Client: Here is the target, a bacterial DUF4160 domain-containing protein: MPKIYEYLGLILFFYSNEHEPIHIHAKYQGKESKAEIHMLSGRIQKIVIKDKGTGLDSKKRKEFEEFVNAYAEDIVNKWVDYFVKKKHISPQIINQKVKNVRIISG

And here is the starting design, a 70-residue minibinder: QSRFQAIREAIQKDLISASVAMWLLRKAKEEYAAAKASGEKAGDEEYDREYFEAVRELKEFIARKEREMQ

Here is the predicted structure of the unmutated complex.
């Protein structure tokens, strides 16, 4: 399981599975949620947040959602780098809240 | 095995959609252009061959998936 980012204490990672939709998982204090990134015509179409069990607490879930919306293209690039191009991914540490969060529109 | 083989295997095993292949193609073109602009891969004939073969394979895969959708 490669760690991809560390964001405000959230650990964001891929599982070793290689299938779409593109998933990135976030873990904090034993709780986990995931983001599904749905692709259409080579573009990001929508992002869906789903909880594993009870999921992340509301504050961390919101932080995760904001991060994924801001970093969506970078996440797809790293997914492709890891699963398709077989590149090693070094984790990126982000200690500041993402600014100017954009709503991804289809 | 080359990194080109990894792309070929993903296509062959149907591990990616046409949409991910289109994303890959666009990003491969951007990456290649950047590598040439920076000089990092200047004169690297193996890198060039791998790039152009990957582009060809991705284009063929996308075309095949589009025909299958008709």
């Amino acid at each position: 399981m490669p760690k991809i980012y560390e964001y405000l204490g959230l650990i964001l990672f891929f599982y070793s599975n290689e299938h779409e939709p593109i998933h990135i998982h976030a873990k904090y204090q034993g709780k986990e949620s995931k983001a599904e990134i749905h692709m259409l015509s080579g573009r990001i179409q929508k992002i869906v947040i789903k909880d594993k069990g009870t999921g992340l607490d509301s504050k961390k879930r919101k932080e995760f959602e904001e991060f994924v919306n801001a970093y969506a293209e970078d996440i797809v690039n790293k997914w492709v780098d890891y699963f398709v191009k077989k590149k090693h991914i070094s984790p990126q540490i982000i200690n500041q809240k993402v600014k100017n969060v954009r709503i991804i529109s289809g | 095995q080359s990194r080109f083989q990894a792309i070929r295997e993903a296509i062959q095993k149907d591990l990616i959609s046409a949409s991910v292949a289109m994303w890959l193609l666009r990003k491969a073109k951007e990456e290649y252009a950047a590598a040439k602009a920076s000089g990092e891969k200047a004169g690297d004939e193996e890198y060039d061959r791998e790039y152009f073969e990957a582009v060809r394979e991705l284009k063929e895969f996308i075309a095949r998936k589009e025909r299958e959708m008709q």

How does it sit?

Consultant: The structures and binding effects are all computed, and would need experiments to confirm them. On the binder's second helix, W23 lies against target M39, I44, E73, V76 and N77, while binder S19, M22 and R26 line the target's stretch from M39 to R43. Binder S17, in a loop, hydrogen-bonds to target E20, and the first helix grazes target V84 and K85. The best design so far is the template for each mutant.

Client: Take A to K at position 6 with R to M at position 26. A6 grazes target V84; R26 hydrogen-bonds to target G42 and lies against the like-charged R43. How is the bound state affected?

Consultant: It is predicted to be about unaltered. K6 meets target K85 and K86, while M26 has no lasting contact. Gains and losses may cancel.

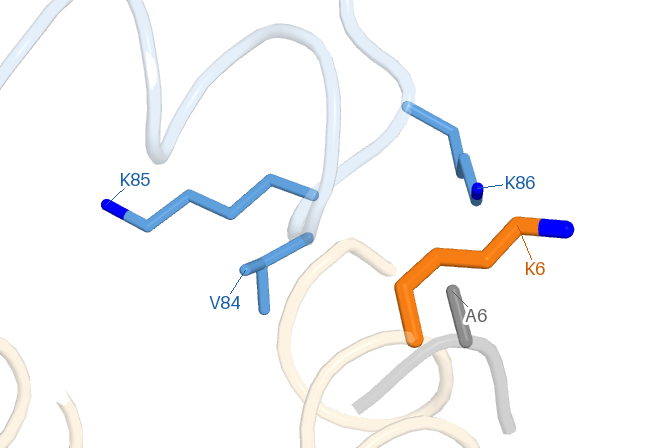
A to K at position 6 near target V84, K85 and K86, with the old side chain gray, the new orange and target residues blue. Here and below, any dashes link polar atoms that lie close in one sampled model; the description keeps to bonds found in a majority of the models.

Client: Tag R to N at position 26, replacing that same arginine beside target G42 and R43: better, worse or tie?

Consultant: A predicted tie. N26 only brushes target G42, so the arginine's contacts seem to bring little net benefit.

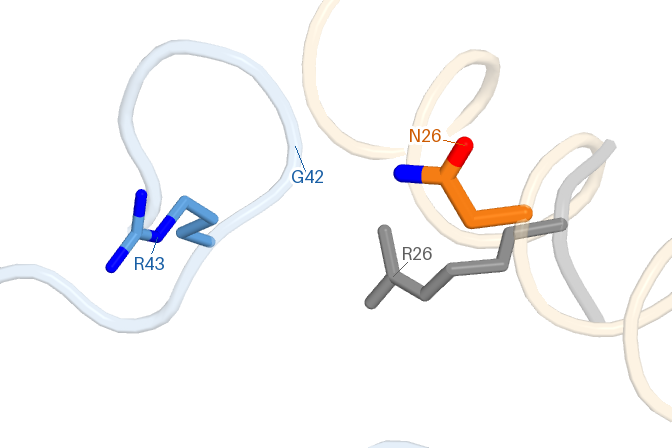
R to N at position 26, with target G42 and R43.

Client: A10 grazes target V84. With A to D at position 10, would the binder hold more firmly?

Consultant: No, less firmly, by prediction. No reliable bound arrangement emerges, so contacts cannot tell us why.

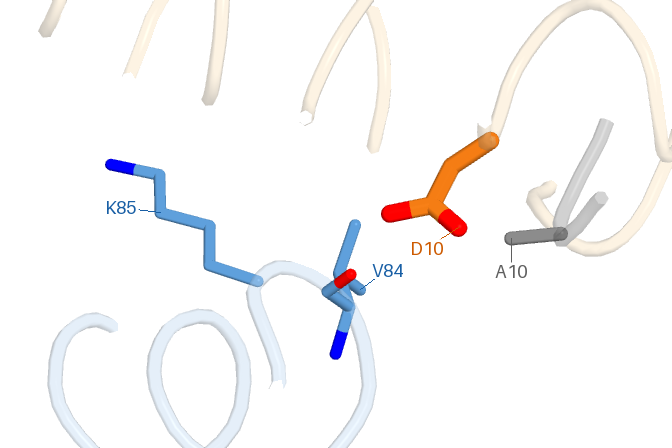
A to D at position 10, with target V84 and K85.

Client: S19 touches target M39 and hydrogen-bonds to the backbone of S41 and G42. What does S to T at position 19 do to the bound state?

Consultant: Its computed stability hardly moves. T19 keeps target M39 but loses those bonds, and binder S17 and L24 each lose a contact. A new salt bridge from binder R26 to target E73 may compensate.

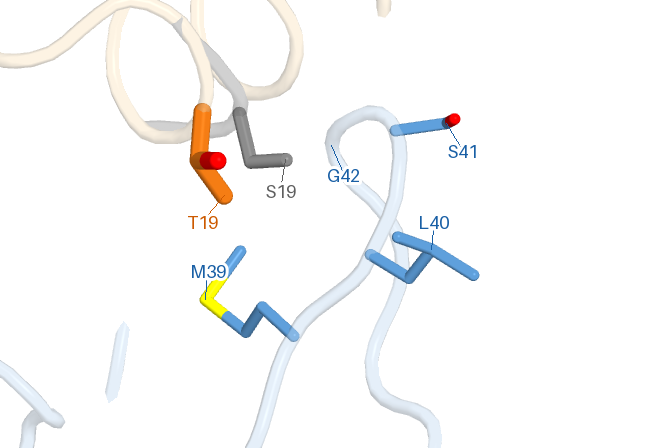
S to T at position 19, with target M39 to G42.

Client: S17 hydrogen-bonds to target E20 through backbone and side chain. How would you tag S to A at position 17?

Consultant: Worse, as predicted, with no dependable placement. Alanine lacks the hydroxyl, so losing that bond is the likely cause.

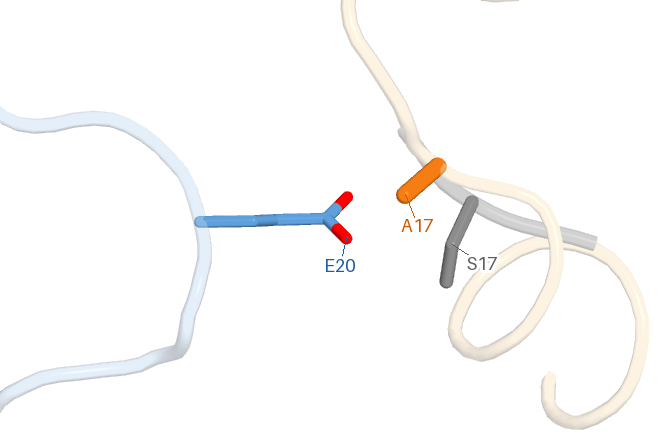
S to A at position 17, with target E20.

Client: Would S to Q at position 19, replacing the serine bonded to target S41 and G42, give a firmer hold?

Consultant: No, the expected hold is about as before. Q19 keeps those bonds and also touches target L40, though binder R26 loses its bond to target G42. The amide apparently stands in for the hydroxyl.

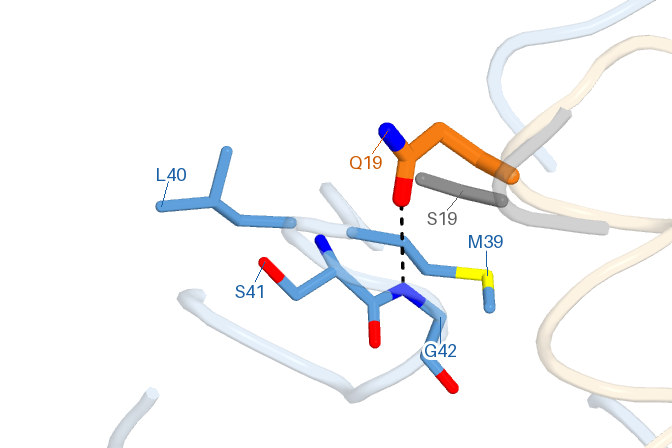
S to Q at position 19, with target M39 to G42.

Client: Consider A to R at position 10 with L to F at position 15. The old residues skim target V84 and E18, respectively. How does the bound state respond?

Consultant: It is essentially unaltered in the prediction. R10 rests on target V84 and bonds to the F83 backbone, and F15 meets target W79 and F83. Repulsion between R10 and target K86 may offset the added contacts.

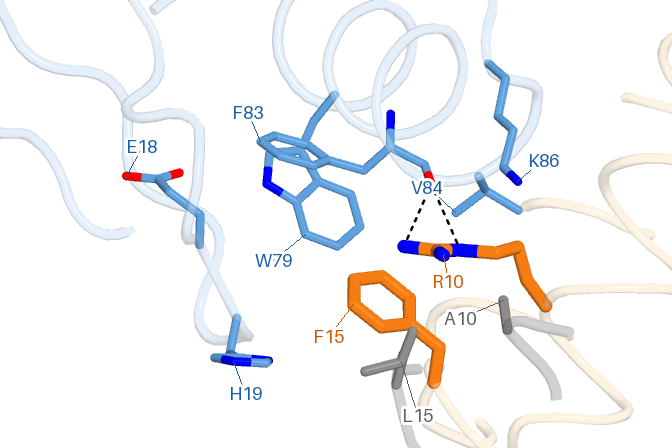
A to R at position 10 and L to F at position 15, with target W79, F83, V84 and K86.

Client: Which tag fits S to N at position 17 with E to W at position 31? S17 bonds to target E20; E31 has no lasting contact.

Consultant: Worse, by prediction, and the binder's placement is uncertain. Losing the serine is the natural suspect, given the alanine mutant, but these changes are not separated.

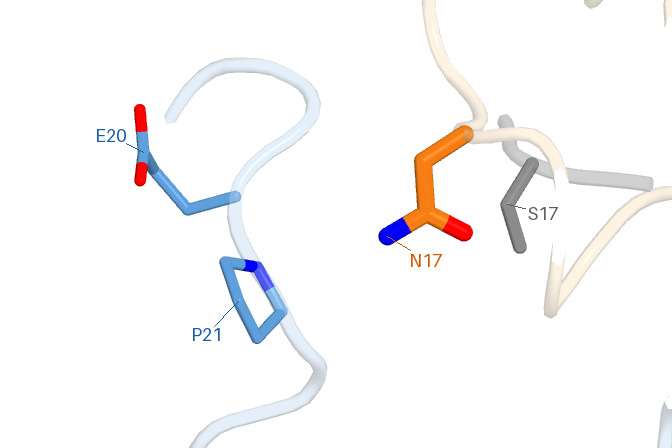
S to N at position 17, with target E20 and P21.

Client: R3 only brushes target K85. With R to P at position 3, would the binder hold more firmly?

Consultant: Yes, far more firmly in the prediction, and this becomes the template. P3 settles against target K85 and K87. Removing a positive charge near lysines probably helps, and proline suits the start of a helix.

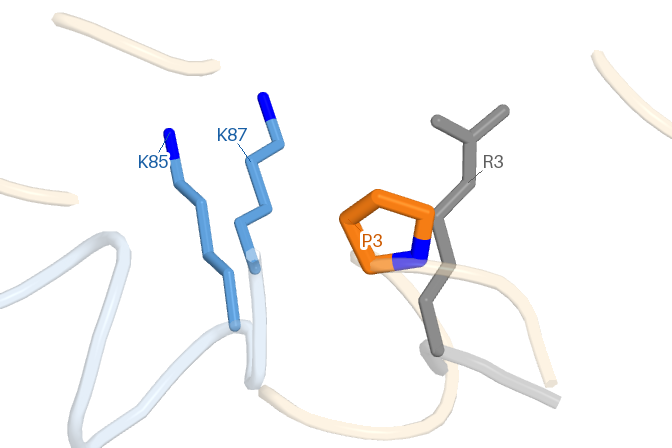
R to P at position 3, with target K85 and K87.

Client: L24 rests on target V80. How would you characterise L to V at position 24?

Consultant: The modelled bound state is stabilised, so the change joins the template. V24 touches the same residue; perhaps a shorter, branched side chain fits there more easily.

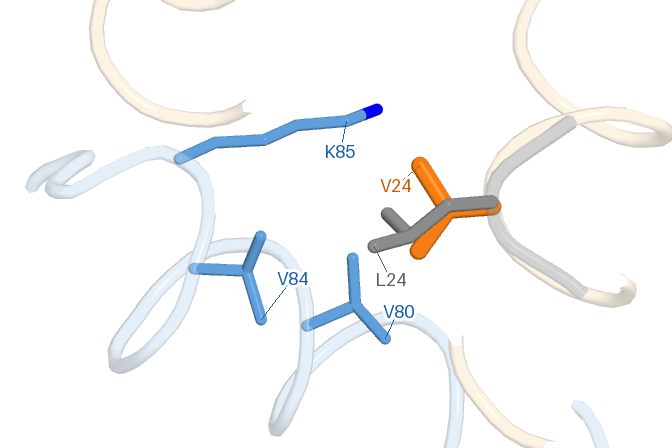
L to V at position 24, with target V80, V84 and K85.

Client: P3 lies against target K85 and K87. Is P to E at position 3 better, worse or a tie?

Consultant: A computed tie, so proline stays. E3 forms salt bridges with both lysines, and glutamate also suits a helix start, which may explain the match.

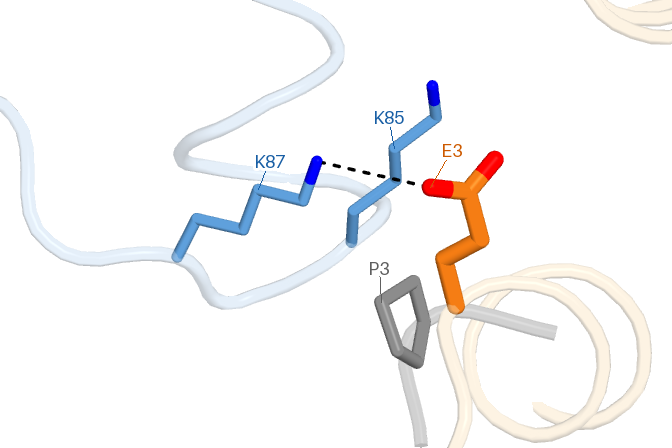
P to E at position 3, with target K85 and K87.

Client: In this template, I16 lightly touches target E20 and V84. Would I to R at position 16 tighten the hold?

Consultant: No, the predicted hold is looser. R16 reaches target H19 and E20, but binder P3 leaves target K85 and K87. The binder seems to shift at a cost its new contacts do not repay.

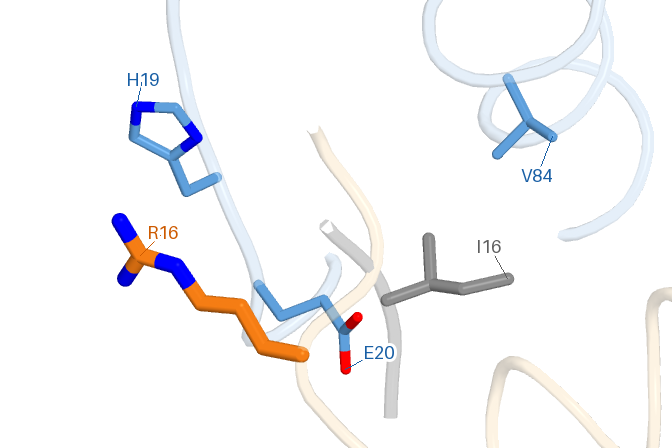
I to R at position 16, with target H19, E20 and V84.

Client: W23 covers target M39, I44, E73 and V76 and hydrogen-bonds to N77. What is the impact of W to K at position 23?

Consultant: The computed bound state is destabilised. K23 keeps the hydrogen bond and gains a salt bridge to target E73, but loses target I44. A slim, charged chain probably cannot replace a broad ring on this largely hydrophobic patch.

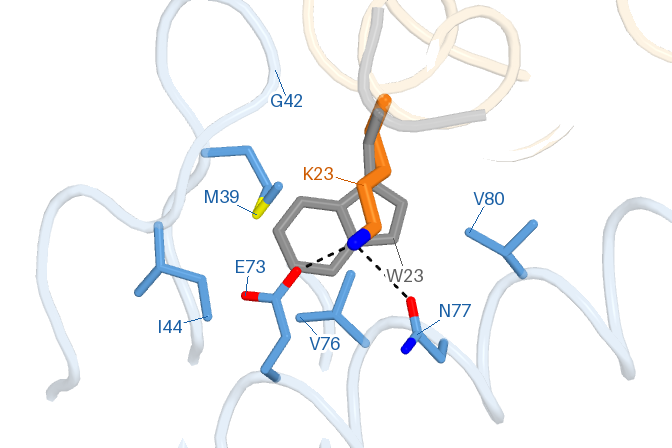
W to K at position 23, with target M39, I44, E73, V76 and N77.

Client: Tag A to E at position 10 with S to A at position 17. A10 skims target V84, and S17 bonds to target E20.

Consultant: Far worse, by prediction. E10 forms a salt bridge with target K86, but A17 loses target E20 and binder P3 leaves its lysines. Both changes may contribute, since alanine at 17 and another acid at 10 each fare worse alone.

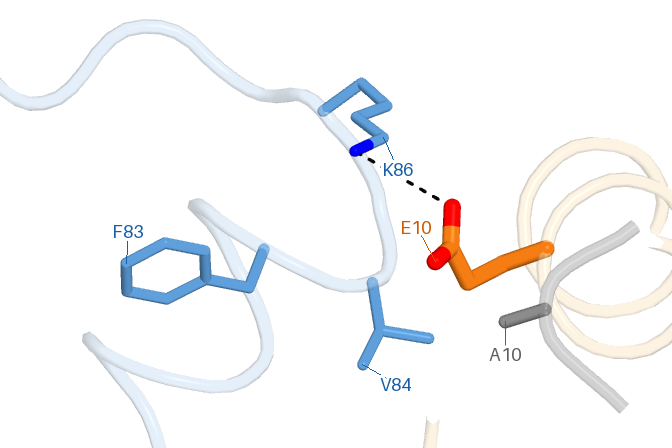
A to E at position 10, with target F83, V84 and K86.

Client: M22 lies on target S41 and G42. Would M to I at position 22 hold more firmly?

Consultant: No, about as firmly, as modelled. I22 covers the same residues, suggesting that either hydrophobic shape serves.

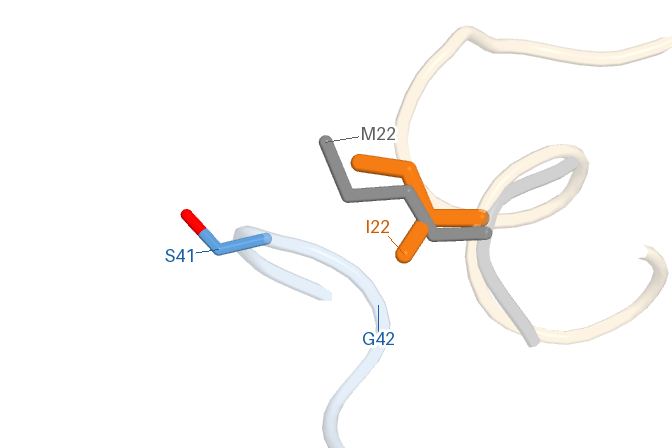
M to I at position 22, with target S41 and G42.

Client: V24 rests on target V80. How does V to T at position 24 affect the bound state?

Consultant: It is expected to stay much the same. T24 keeps the contact and resembles valine in shape, so size may matter more than polarity here.

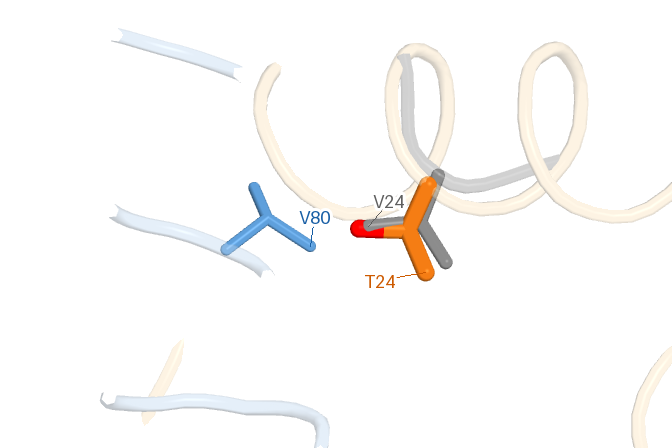
V to T at position 24, with target V80.

Client: What tag goes on P to W at position 3, where proline meets target K85 and K87?

Consultant: Far worse, in the prediction. W3 touches both lysines too, so contacts do not explain it. Its bulk may be awkward, or it may start the helix less well than proline or glutamate.

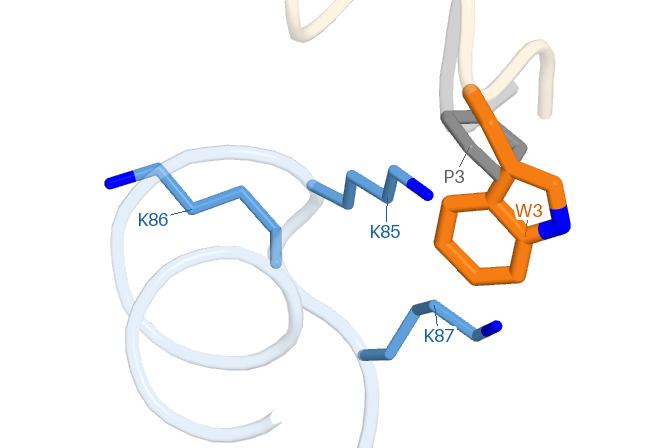
P to W at position 3, with target K85, K86 and K87.

Client: Take A to N at position 6 with Q to R at position 12. A6 now lies against target K85 and K86; Q12 has no regular partner. Would the hold be firmer?

Consultant: Yes, it is predicted to be firmer, and both changes enter the template. N6 adds a hydrogen bond to the backbone of target K85, binder I7 meets target V84, and R12 makes no lasting contact. The new bond is a plausible reason, but neither change is isolated.

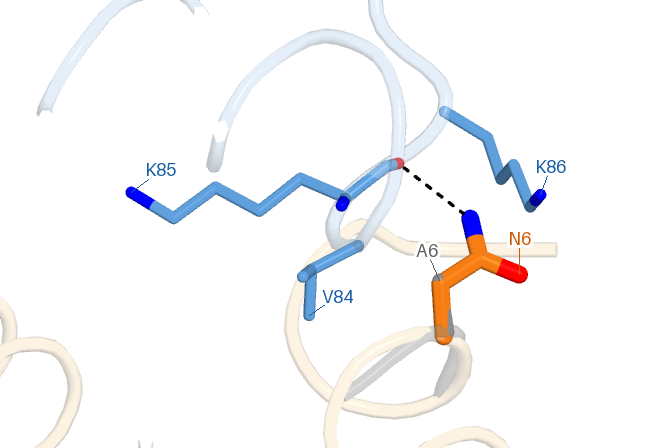
A to N at position 6, with target V84, K85 and K86.

Client: S19 now touches target M39 and L40 and bonds to the backbone from L40 to G42. What does S to R at position 19 do to the bound state?

Consultant: It is predicted to be destabilised. R19 retains only target M39. Threonine loses the backbone bonds yet ties on an earlier template, so arginine's bulk or charge probably matters too.

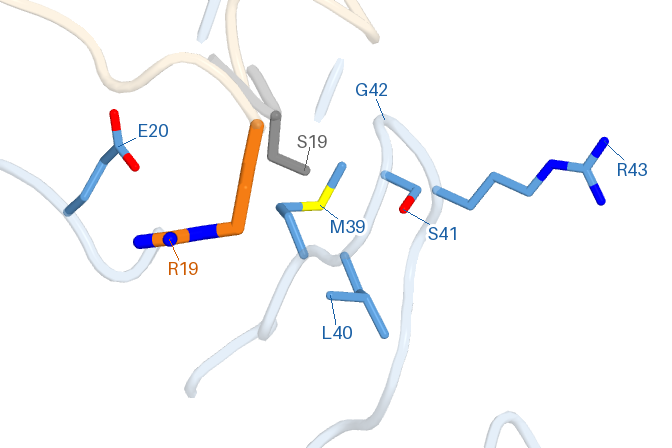
S to R at position 19, with target E20 and M39 to R43.

Client: Which design comes out best overall?

Consultant: The one carrying P3, N6, R12 and V24, predicted to bind far better than the start, with a confidently modelled interface: QSPFQNIREAIRKDLISASVAMWVLRKAKEEYAAAKASGEKAGDEEYDREYFEAVRELKEFIARKEREMQ

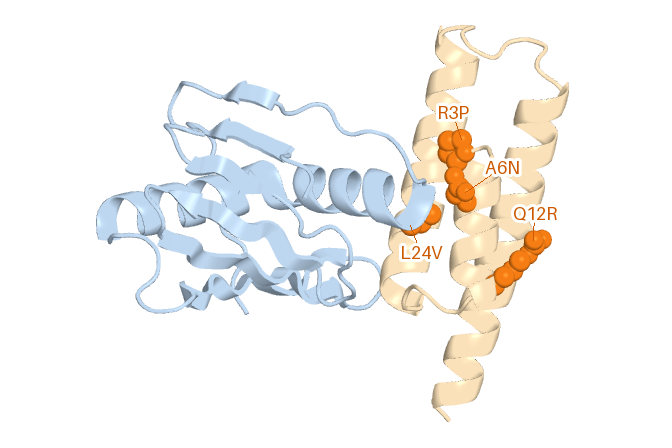
The whole final complex, with the target pale blue, the binder pale orange and side chains differing from the start as orange spheres.

Client: What does this target want from a binder?

Consultant: The predictions favor a broad aromatic ring at binder position 23, over target M39, I44 and V76, and serine at 17, bonded to target E20. Position 19 suits a neutral polar residue beside the target backbone from L40 to G42, and 24 suits compact valine or threonine against target V80. Facing the target's lysines, K85 to K87, they favor proline or glutamate at 3 and possibly asparagine at 6, seen only alongside arginine at 12. Positions 22 and 26 appear more tolerant.

They disfavor arginine at 3, 16 or 19, tryptophan at 3, lysine at 23, aspartate at 10 and losing the serine at 17. An added salt bridge or extra contact does not by itself ensure better predicted binding.